The site on HicA posed a problem of mixed chemistry. Its strands placed arginines and a lysine beside valine, leucine and small polar residues, with an N-terminal loop nearby, so a binder had to accommodate positive charge and nonpolar surface together. All structures and binding changes described here were computed, and none was measured.

HicA sequence: MQAIPLKAAKSGNFQMANGLNSKQRRTLKAIYANPVRSDIVWTDVESLFVALGATVSQGRGSRVRVLLNGVKAVFHEPHPEKEVCKDAVKSVREFLENAGVAPMSE

Starting antibody Fv: VH: QVQLQESGAGLVKPSETLSLTCGVAGGSISDYLWSWIRQPPGKGLEWIGEISYDGRTNYNPSLKSRVTISVDTSKSQFSLKLSSVTAADTAVYYCARGQQSGYFFVGLDYWGQGTLVTVSS VL: DIQMTQSPSILSASVGDRVTITCRASQSVYEFLAWYQQKPGKAPTLVIYDVSNLQSGVPSRFSGTESGTEFTLTISSLQPDDFATYYCQQYRSNPSTFGQGTKLEIK

Modelled complex:
Amino acid sequence: MQAIPLKAAKSGNFQMANGLNSKQRRTLKAIYANPVRSDIVWTDVESLFVALGATVSQGRGSRVRVLLNGVKAVFHEPHPEKEVCKDAVKSVREFLENAGVAPMSE
Amino acid sequence: QVQLQESGAGLVKPSETLSLTCGVAGGSISDYLWSWIRQPPGKGLEWIGEISYDGRTNYNPSLKSRVTISVDTSKSQFSLKLSSVTAADTAVYYCARGQQSGYFFVGLDYWGQGTLVTVSS
Amino acid sequence: DIQMTQSPSILSASVGDRVTITCRASQSVYEFLAWYQQKPGKAPTLVIYDVSNLQSGVPSRFSGTESGTEFTLTISSLQPDDFATYYCQQYRSNPSTFGQGTKLEIK
């Protein structure tokens, strides 16, 4: 699975080479950042998954089921917090790597 | 009520191609995952592969060089071809439908009755 | 490949007994696990999907649970119709794989 290419944004507009907007590209970069961040918002992670072409579905309780490029995972939506914990970020990173999504190059 | 029925030759010579068709009645072939499973006599179940309604396939790596699964939506059928068969391919062959829950395919909710295919000289 | 190992291979029980059948995955399958019942000469039938969801028409005496990579099918009060071979199946990763089966026999 190929890395998602990034195209430079034009003034006032984004040119999306693969369907990612500027916020989604920032979210992808943040997921791969070291040290592991604790300020990533779950809804931004979900938005990124959908933009990458994933199927996202609610499971039991706080579970969110995700399918991307033939790879399946289950994540727990944080509550009452909005941010994903560091362990969840590591799990999201591992999932994206297994699904063939590379970190952003810049 | 959805019904699945396997058809094809029950006897295949070694080195030839096993060919089966699954007819789907009482429901749409679109919007589902369609699978082939086999069971050697007296033994357990082995997943052969699947085809989604959009034509994408996944095959068991142990068989994938020999397996072709296809779908014909106009005839409400999907098919299995397994080339270069040996006695090890003797089994009851089942077709089955992948159930959908929350936009995920989960479990095989309808199965054909199964058809024995014997590989023998 | 994810290997599914069932235990026991054969289970003898009487009508009315509570029985459990175990399936262990060689790696995480999350909740992507189903249980099937197969009677001699018949196709398998879906009993439980996603670990614990009863398929339509399946009696409530059937239940499923998980702990880590270990999955359990329980029949709370065995009925004559329940004597069969049971298989688990993981569908997290391709190839999808089945356990080798547990034959539940009348004692």

Numbering ran sequentially along the target, heavy chain (HC) and light chain (LC). Initially, HC Phe104 in CDR-H3 lay across the target's strands, LC Tyr30 and Phe32 met target Val74, and LC Glu31, Asp50 and Glu66 paired with target arginines. Each step was compared with the best design so far, called the reference.

## Step 1: Neighbours in CDR-H3

Following HC Q99M and Q100H, predicted binding was enhanced. Neither glutamine had engaged the target steadily, nor did Met99, but His100 rested against target Leu6. HC Glu50 and Arg56 also gained hydrogen bonds to the target's N-terminal backbone. Closer engagement of that loop may have helped, and both swaps were carried forward.

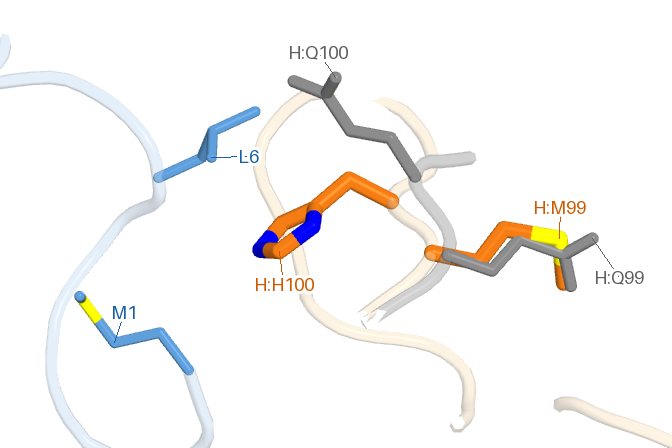
HC Q100H and Q99M near target Met1 and Leu6, with the old binder laid onto the new pose (old side chains gray, new orange, target blue). Dashes in these pictures mark polar contacts in a single prediction; the text counts only contacts that most of the models share.

## Step 2: CDR-L3

The model suggested that LC Y91D and N94F left affinity far lower than before. Asp91 kept the backbone hydrogen bond to target Lys72 and added a salt bridge, but lost the tyrosine's packing against target Gln2. Phe94 only grazed target Gly70. The binder shifted and gave up contacts with target Ile4 and Pro5, which perhaps outweighed the new charge pair.

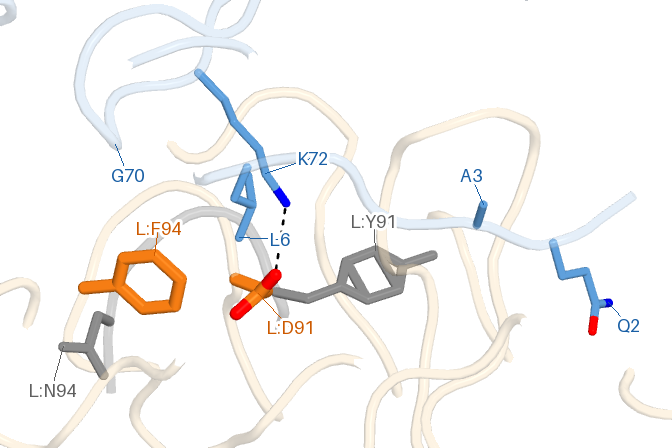
LC Y91D and N94F with target Gln2, Gly70 and Lys72.

## Step 3: CDR-H1 and CDR-L3

Introduced into the reference, HC L33Y with LC Y91N and R92Y produced a loss in predicted binding. Tyr33 lacked the leucine's faint contacts with target Met1 and Leu6. Asn91 preserved the backbone hydrogen bond to target Lys72, while Tyr92 packed against that lysine instead of bonding to its backbone. The pose moved, and HC Glu50 released target Met1. Lost hydrogen bonds may have contributed.

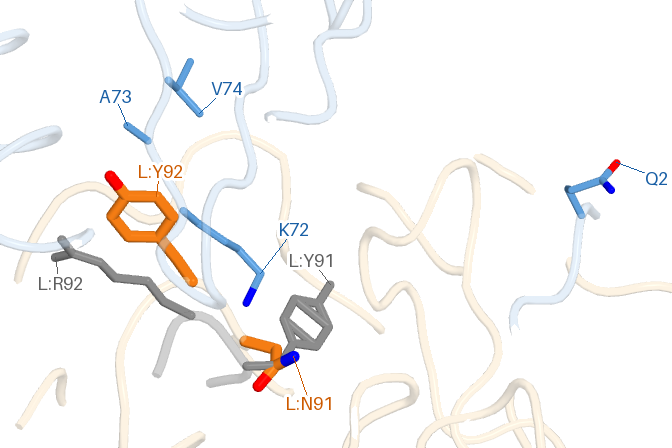
LC Y91N and R92Y with target Gln2, Lys72, Ala73 and Val74.

## Step 4: CDR-H2 and CDR-L3

The variant carrying HC S52I and LC Q89H showed a predicted affinity loss. Ile52 brushed target Ile4, where serine had made no lasting contact, and LC position 89 stayed uninvolved. HC Arg56 and Asn58 lost their packing against Ile4, suggesting that the branched side chain disturbed its neighbours.

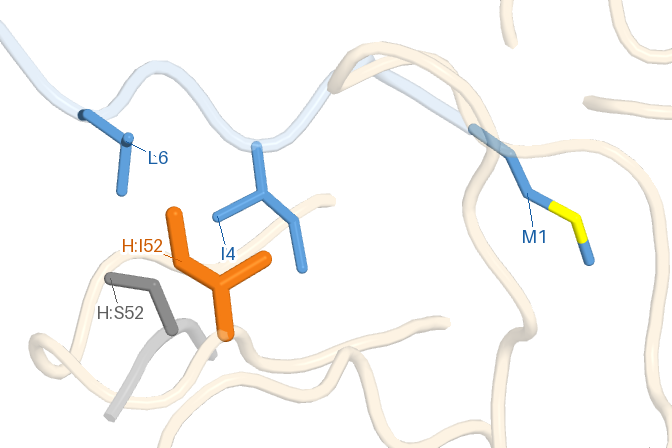
HC S52I with target Met1, Ile4 and Leu6.

## Step 5: CDR-H3 and CDR-L2

HC S101L and Y103G with LC V51A appeared beneficial to modelled binding. Leu101 lost the serine's marginal contacts, and LC position 51 had no steady contact before or after. Tyr103 had formed a backbone hydrogen bond with target Leu6 and leaned on Lys7, whereas Gly103 merely skimmed target Thr55. As the binder shifted, however, LC Asp50 and Ser52 gained hydrogen bonds to target Arg60. Glycine's flexibility may have allowed this reseating, although no swap was isolated. All three entered the reference.

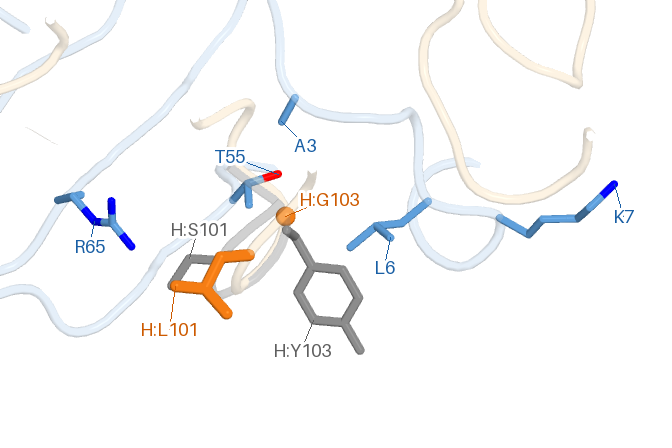
HC Y103G and S101L with target Leu6, Lys7, Thr55 and Arg65.

## Step 6: Two rings and a glutamate

Following HC Y53F and F104R with LC E31M, predicted binding was greatly reduced. No reliable pose emerged, leaving only the old contacts as evidence. Tyr53 had none that persisted, but Phe104 had covered target Arg65, Val66 and Leu67, and Glu31 had formed salt bridges with target Arg63 and Arg65. Adding positive charge while removing an acid probably suited this basic surface poorly.

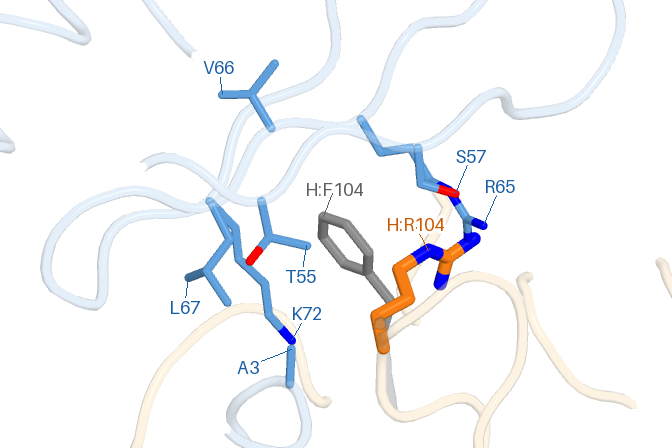
HC F104R laid onto the earlier pose, with target Thr55, Arg65, Leu67 and Lys72.

## Step 7: CDR-H2 and CDR-H3

The model suggested that HC D54S, H100Q and F104R left affinity much lower. The variant could not be placed with confidence. Asp54 had lacked a steady partner and His100 had only grazed target Ile4, so replacing the extensively packed Phe104 was the likeliest cause.

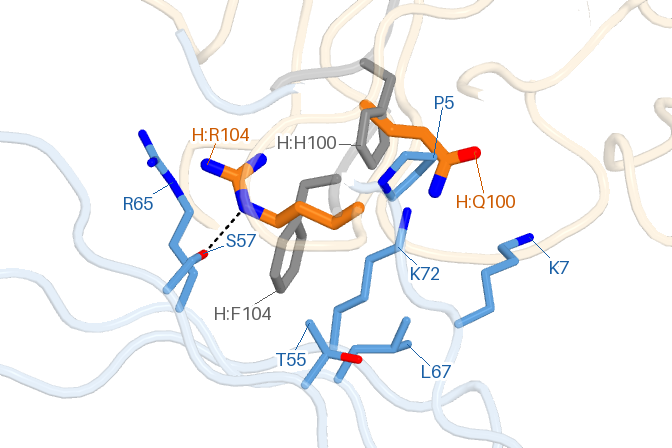
HC F104R and H100Q with target Pro5, Lys7, Arg65 and Leu67.

## Step 8: Moving acidic side chains

Introduced into the reference, HC D31G and G102E with LC D50Y produced a gain in predicted binding. Where Gly102 had scarcely reached the target, Glu102 packed against and hydrogen-bonded to target Ser57. Tyr50 gave up the aspartate's salt bridge to target Arg65 and backbone bond to Arg60, packing against Arg65 instead, as aromatic rings often do. Gly31 newly brushed target Pro5 and Leu6, HC Tyr32 gained target Ala3, and HC Phe104 exchanged target Lys72 for Val56. The new contacts plausibly outweighed those lost, and all three swaps were kept.

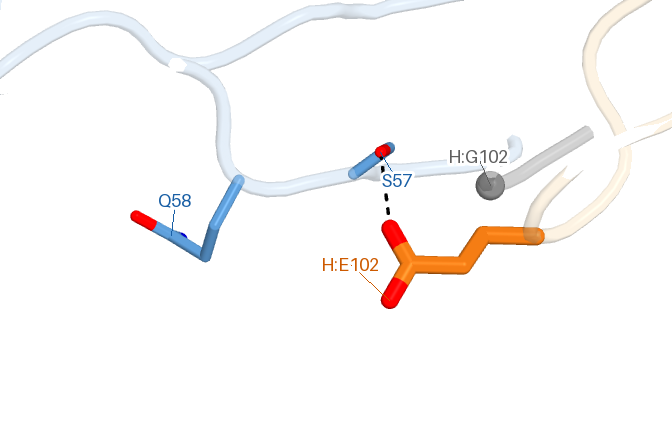
HC G102E with target Ser57 and Gln58.

## Step 9: Aromatic exchanges

The variant carrying HC F104W with LC Y30F and Y50W showed a predicted affinity loss. Phe30 still met target Ala73 and Val74, and Trp50 still met Arg65. Trp104 covered much the same patch as phenylalanine and hydrogen-bonded to target Ser57, but the pose shifted. HC Glu102 lost its own bond to Ser57, and packing against target Ala3 and Leu6 diminished. The larger rings may have displaced the binder.

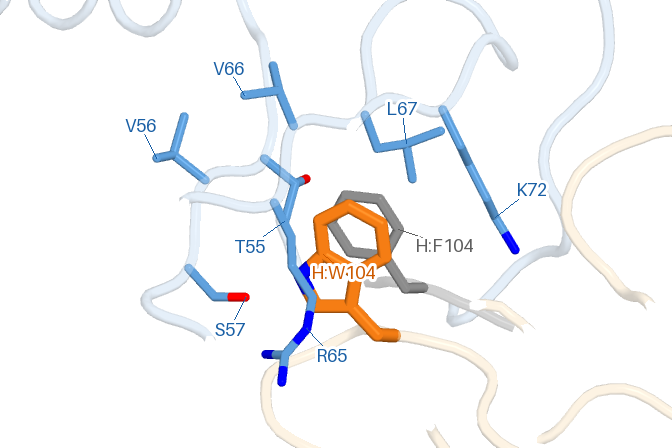
HC F104W with target Thr55, Ser57, Arg65 and Leu67.

## Step 10: HC 52 and LC 91

HC S52I with LC Y91D appeared strongly detrimental to modelled binding. Ile52 packed against target Leu6, which serine had only grazed, and Asp91 added a salt bridge to target Lys72 while keeping the backbone hydrogen bond. HC His100 gained a backbone bond with target Ile4, and HC Phe104 lost target Val56. These contacts did not explain so large a loss.

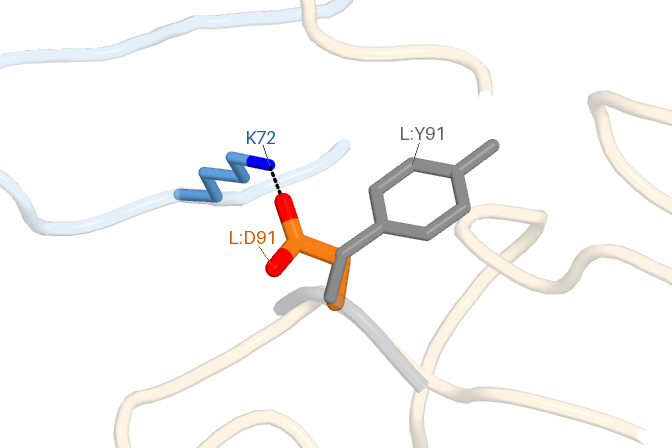
LC Y91D with target Lys72.

## Step 11: Two tryptophans and a glutamate

Following HC Y32W with LC E31W and N53E, predicted binding was sharply reduced, and no dependable pose was found. Tyr32 had rested on target Ala3, Asn53 had hydrogen-bonded to target Arg60, and Glu31 had paired with target Arg63 and Arg65. Replacing that acid with a bulky ring was a plausible cause, which the new acid at LC position 53 did not offset.

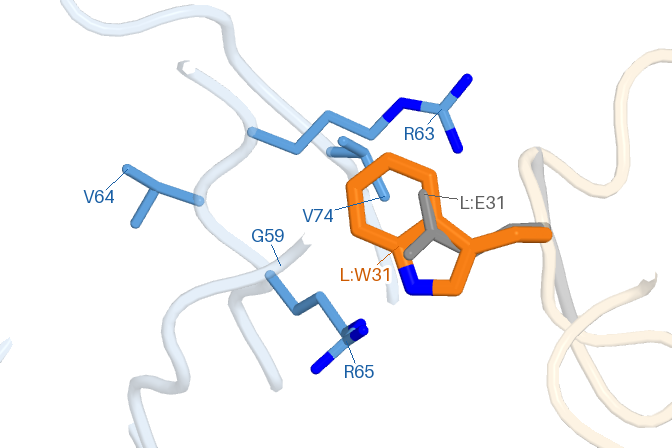
LC E31W laid onto the earlier pose, with target Arg63, Arg65 and Val74.

## Step 12: Two arginines

The model suggested that HC F104R and LC Y30R left affinity far below the reference, with the pose unresolved. Phe104 had spanned the target's strands, and Tyr30 had covered target Ala73 and Val74. The arginines probably sacrificed nonpolar packing while bringing like charges together.

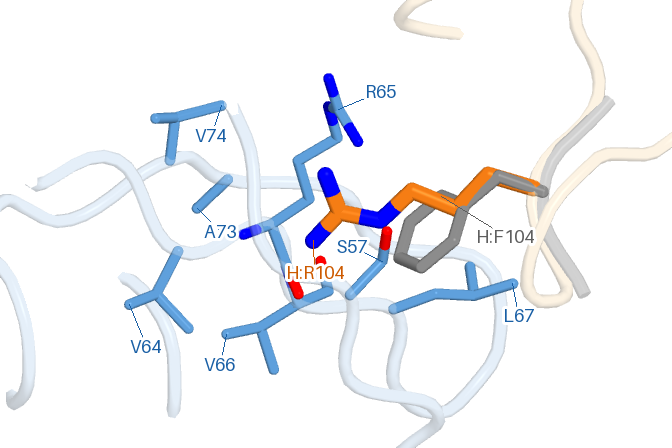
HC F104R laid onto the earlier pose, with target Ser57, Arg65, Val66 and Leu67.

## Step 13: CDR-H1, CDR-L1 and CDR-L3

Introduced into the reference, HC Y32L with LC F32Y and R92Y produced a large loss in predicted binding and no trustworthy pose. HC Tyr32 had contacted target Ala3, and LC Arg92 had only brushed target Lys72. LC Phe32 had nestled against target Arg65, Lys72 and Val74, where an added hydroxyl might not have fitted, although its effect was not isolated.

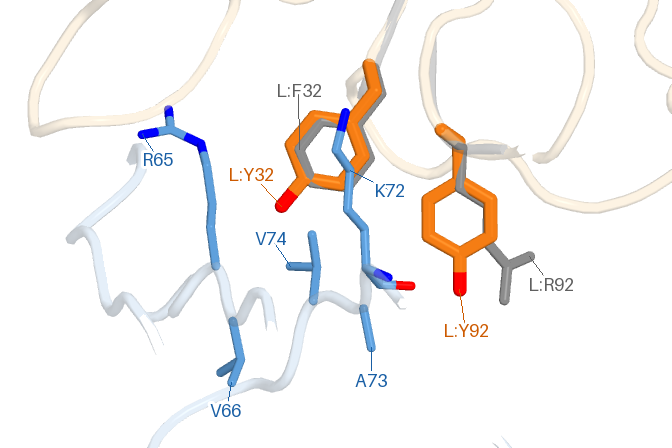
LC F32Y and R92Y laid onto the earlier pose, with target Arg65, Lys72 and Val74.

## Step 14: CDR-H2 and CDR-L1

The variant carrying HC R56L and LC F32D showed a steep predicted affinity loss and could not be positioned reliably. Arg56 had barely reached target Ala9, pointing to the loss of Phe32 as the likelier cause. Although aspartate complemented target Arg65 and Lys72 in charge, it presumably could not replace a ring lying against them and Val74.

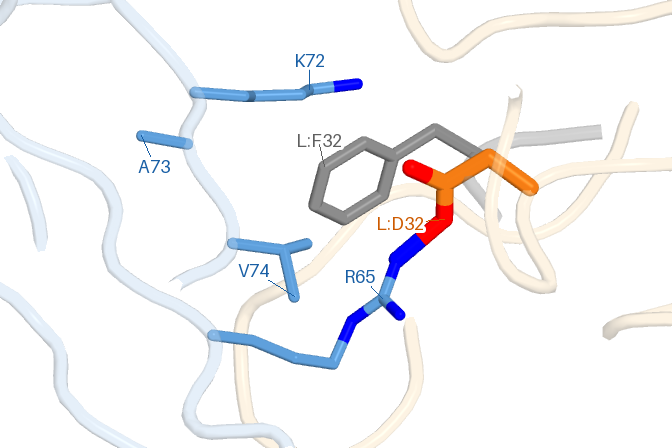
LC F32D with target Arg65, Lys72, Ala73 and Val74.

## Step 15: Two rings and an asparagine

HC Y53F and F104R with LC N53K appeared severely detrimental to modelled binding, and the pose was uncertain. In the reference, Tyr53 lay against target Leu6, Phe104 covered the strands, and Asn53 bonded to target Arg60. Positive charges at the latter two positions probably faced repulsion from target arginines, compounding the lost packing.

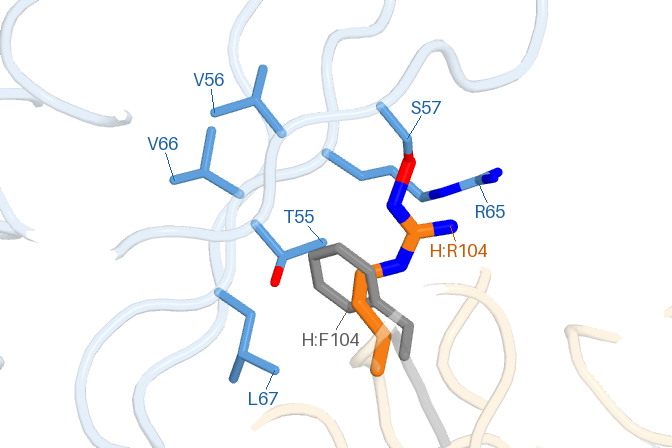
HC F104R with target Val56, Ser57, Arg65 and Leu67.

## The resulting design

The best design came from step 8 and was predicted to bind far better than the start, with a confidently modelled interface. It carried HC D31G, Q99M, Q100H, S101L, G102E and Y103G, plus LC D50Y and V51A.

Final Fv: VH: QVQLQESGAGLVKPSETLSLTCGVAGGSISGYLWSWIRQPPGKGLEWIGEISYDGRTNYNPSLKSRVTISVDTSKSQFSLKLSSVTAADTAVYYCARGMHLEGFFVGLDYWGQGTLVTVSS VL: DIQMTQSPSILSASVGDRVTITCRASQSVYEFLAWYQQKPGKAPTLVIYYASNLQSGVPSRFSGTESGTEFTLTISSLQPDDFATYYCQQYRSNPSTFGQGTKLEIK

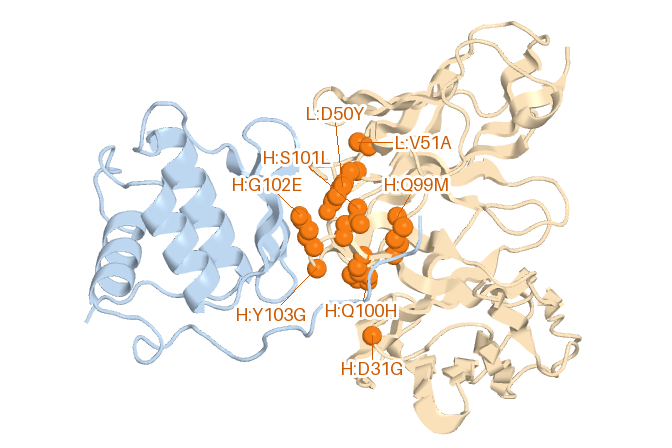
The final complex, with the target pale blue, the binder pale orange and side chains differing from the start as orange spheres.

The predictions favored aromatic packing on the target's strands, supported by acidic and polar partners. HC Phe104 covered the patch around target Val66 and Leu67, LC Tyr30 and Phe32 covered target Val74, and LC Tyr50 lay against target Arg65. Glutamates at LC positions 31 and 66 paired with target arginines, LC Ser52 and Asn53 bonded to target Arg60, and HC Glu102 bonded to target Ser57. Rings at HC positions 32, 53 and 100 engaged the target's N-terminal loop.

Because swaps always came in groups, the cautions remained inferences. The predictions most consistently disfavored arginine at HC position 104. They also went against variants that removed LC Glu31, replaced LC Phe32 or Tyr91, put isoleucine at HC position 52, or enlarged interface rings to tryptophan. Negative charge alone was not enough: the favored designs combined it with well-fitted rings, and did not trade those rings for aspartate.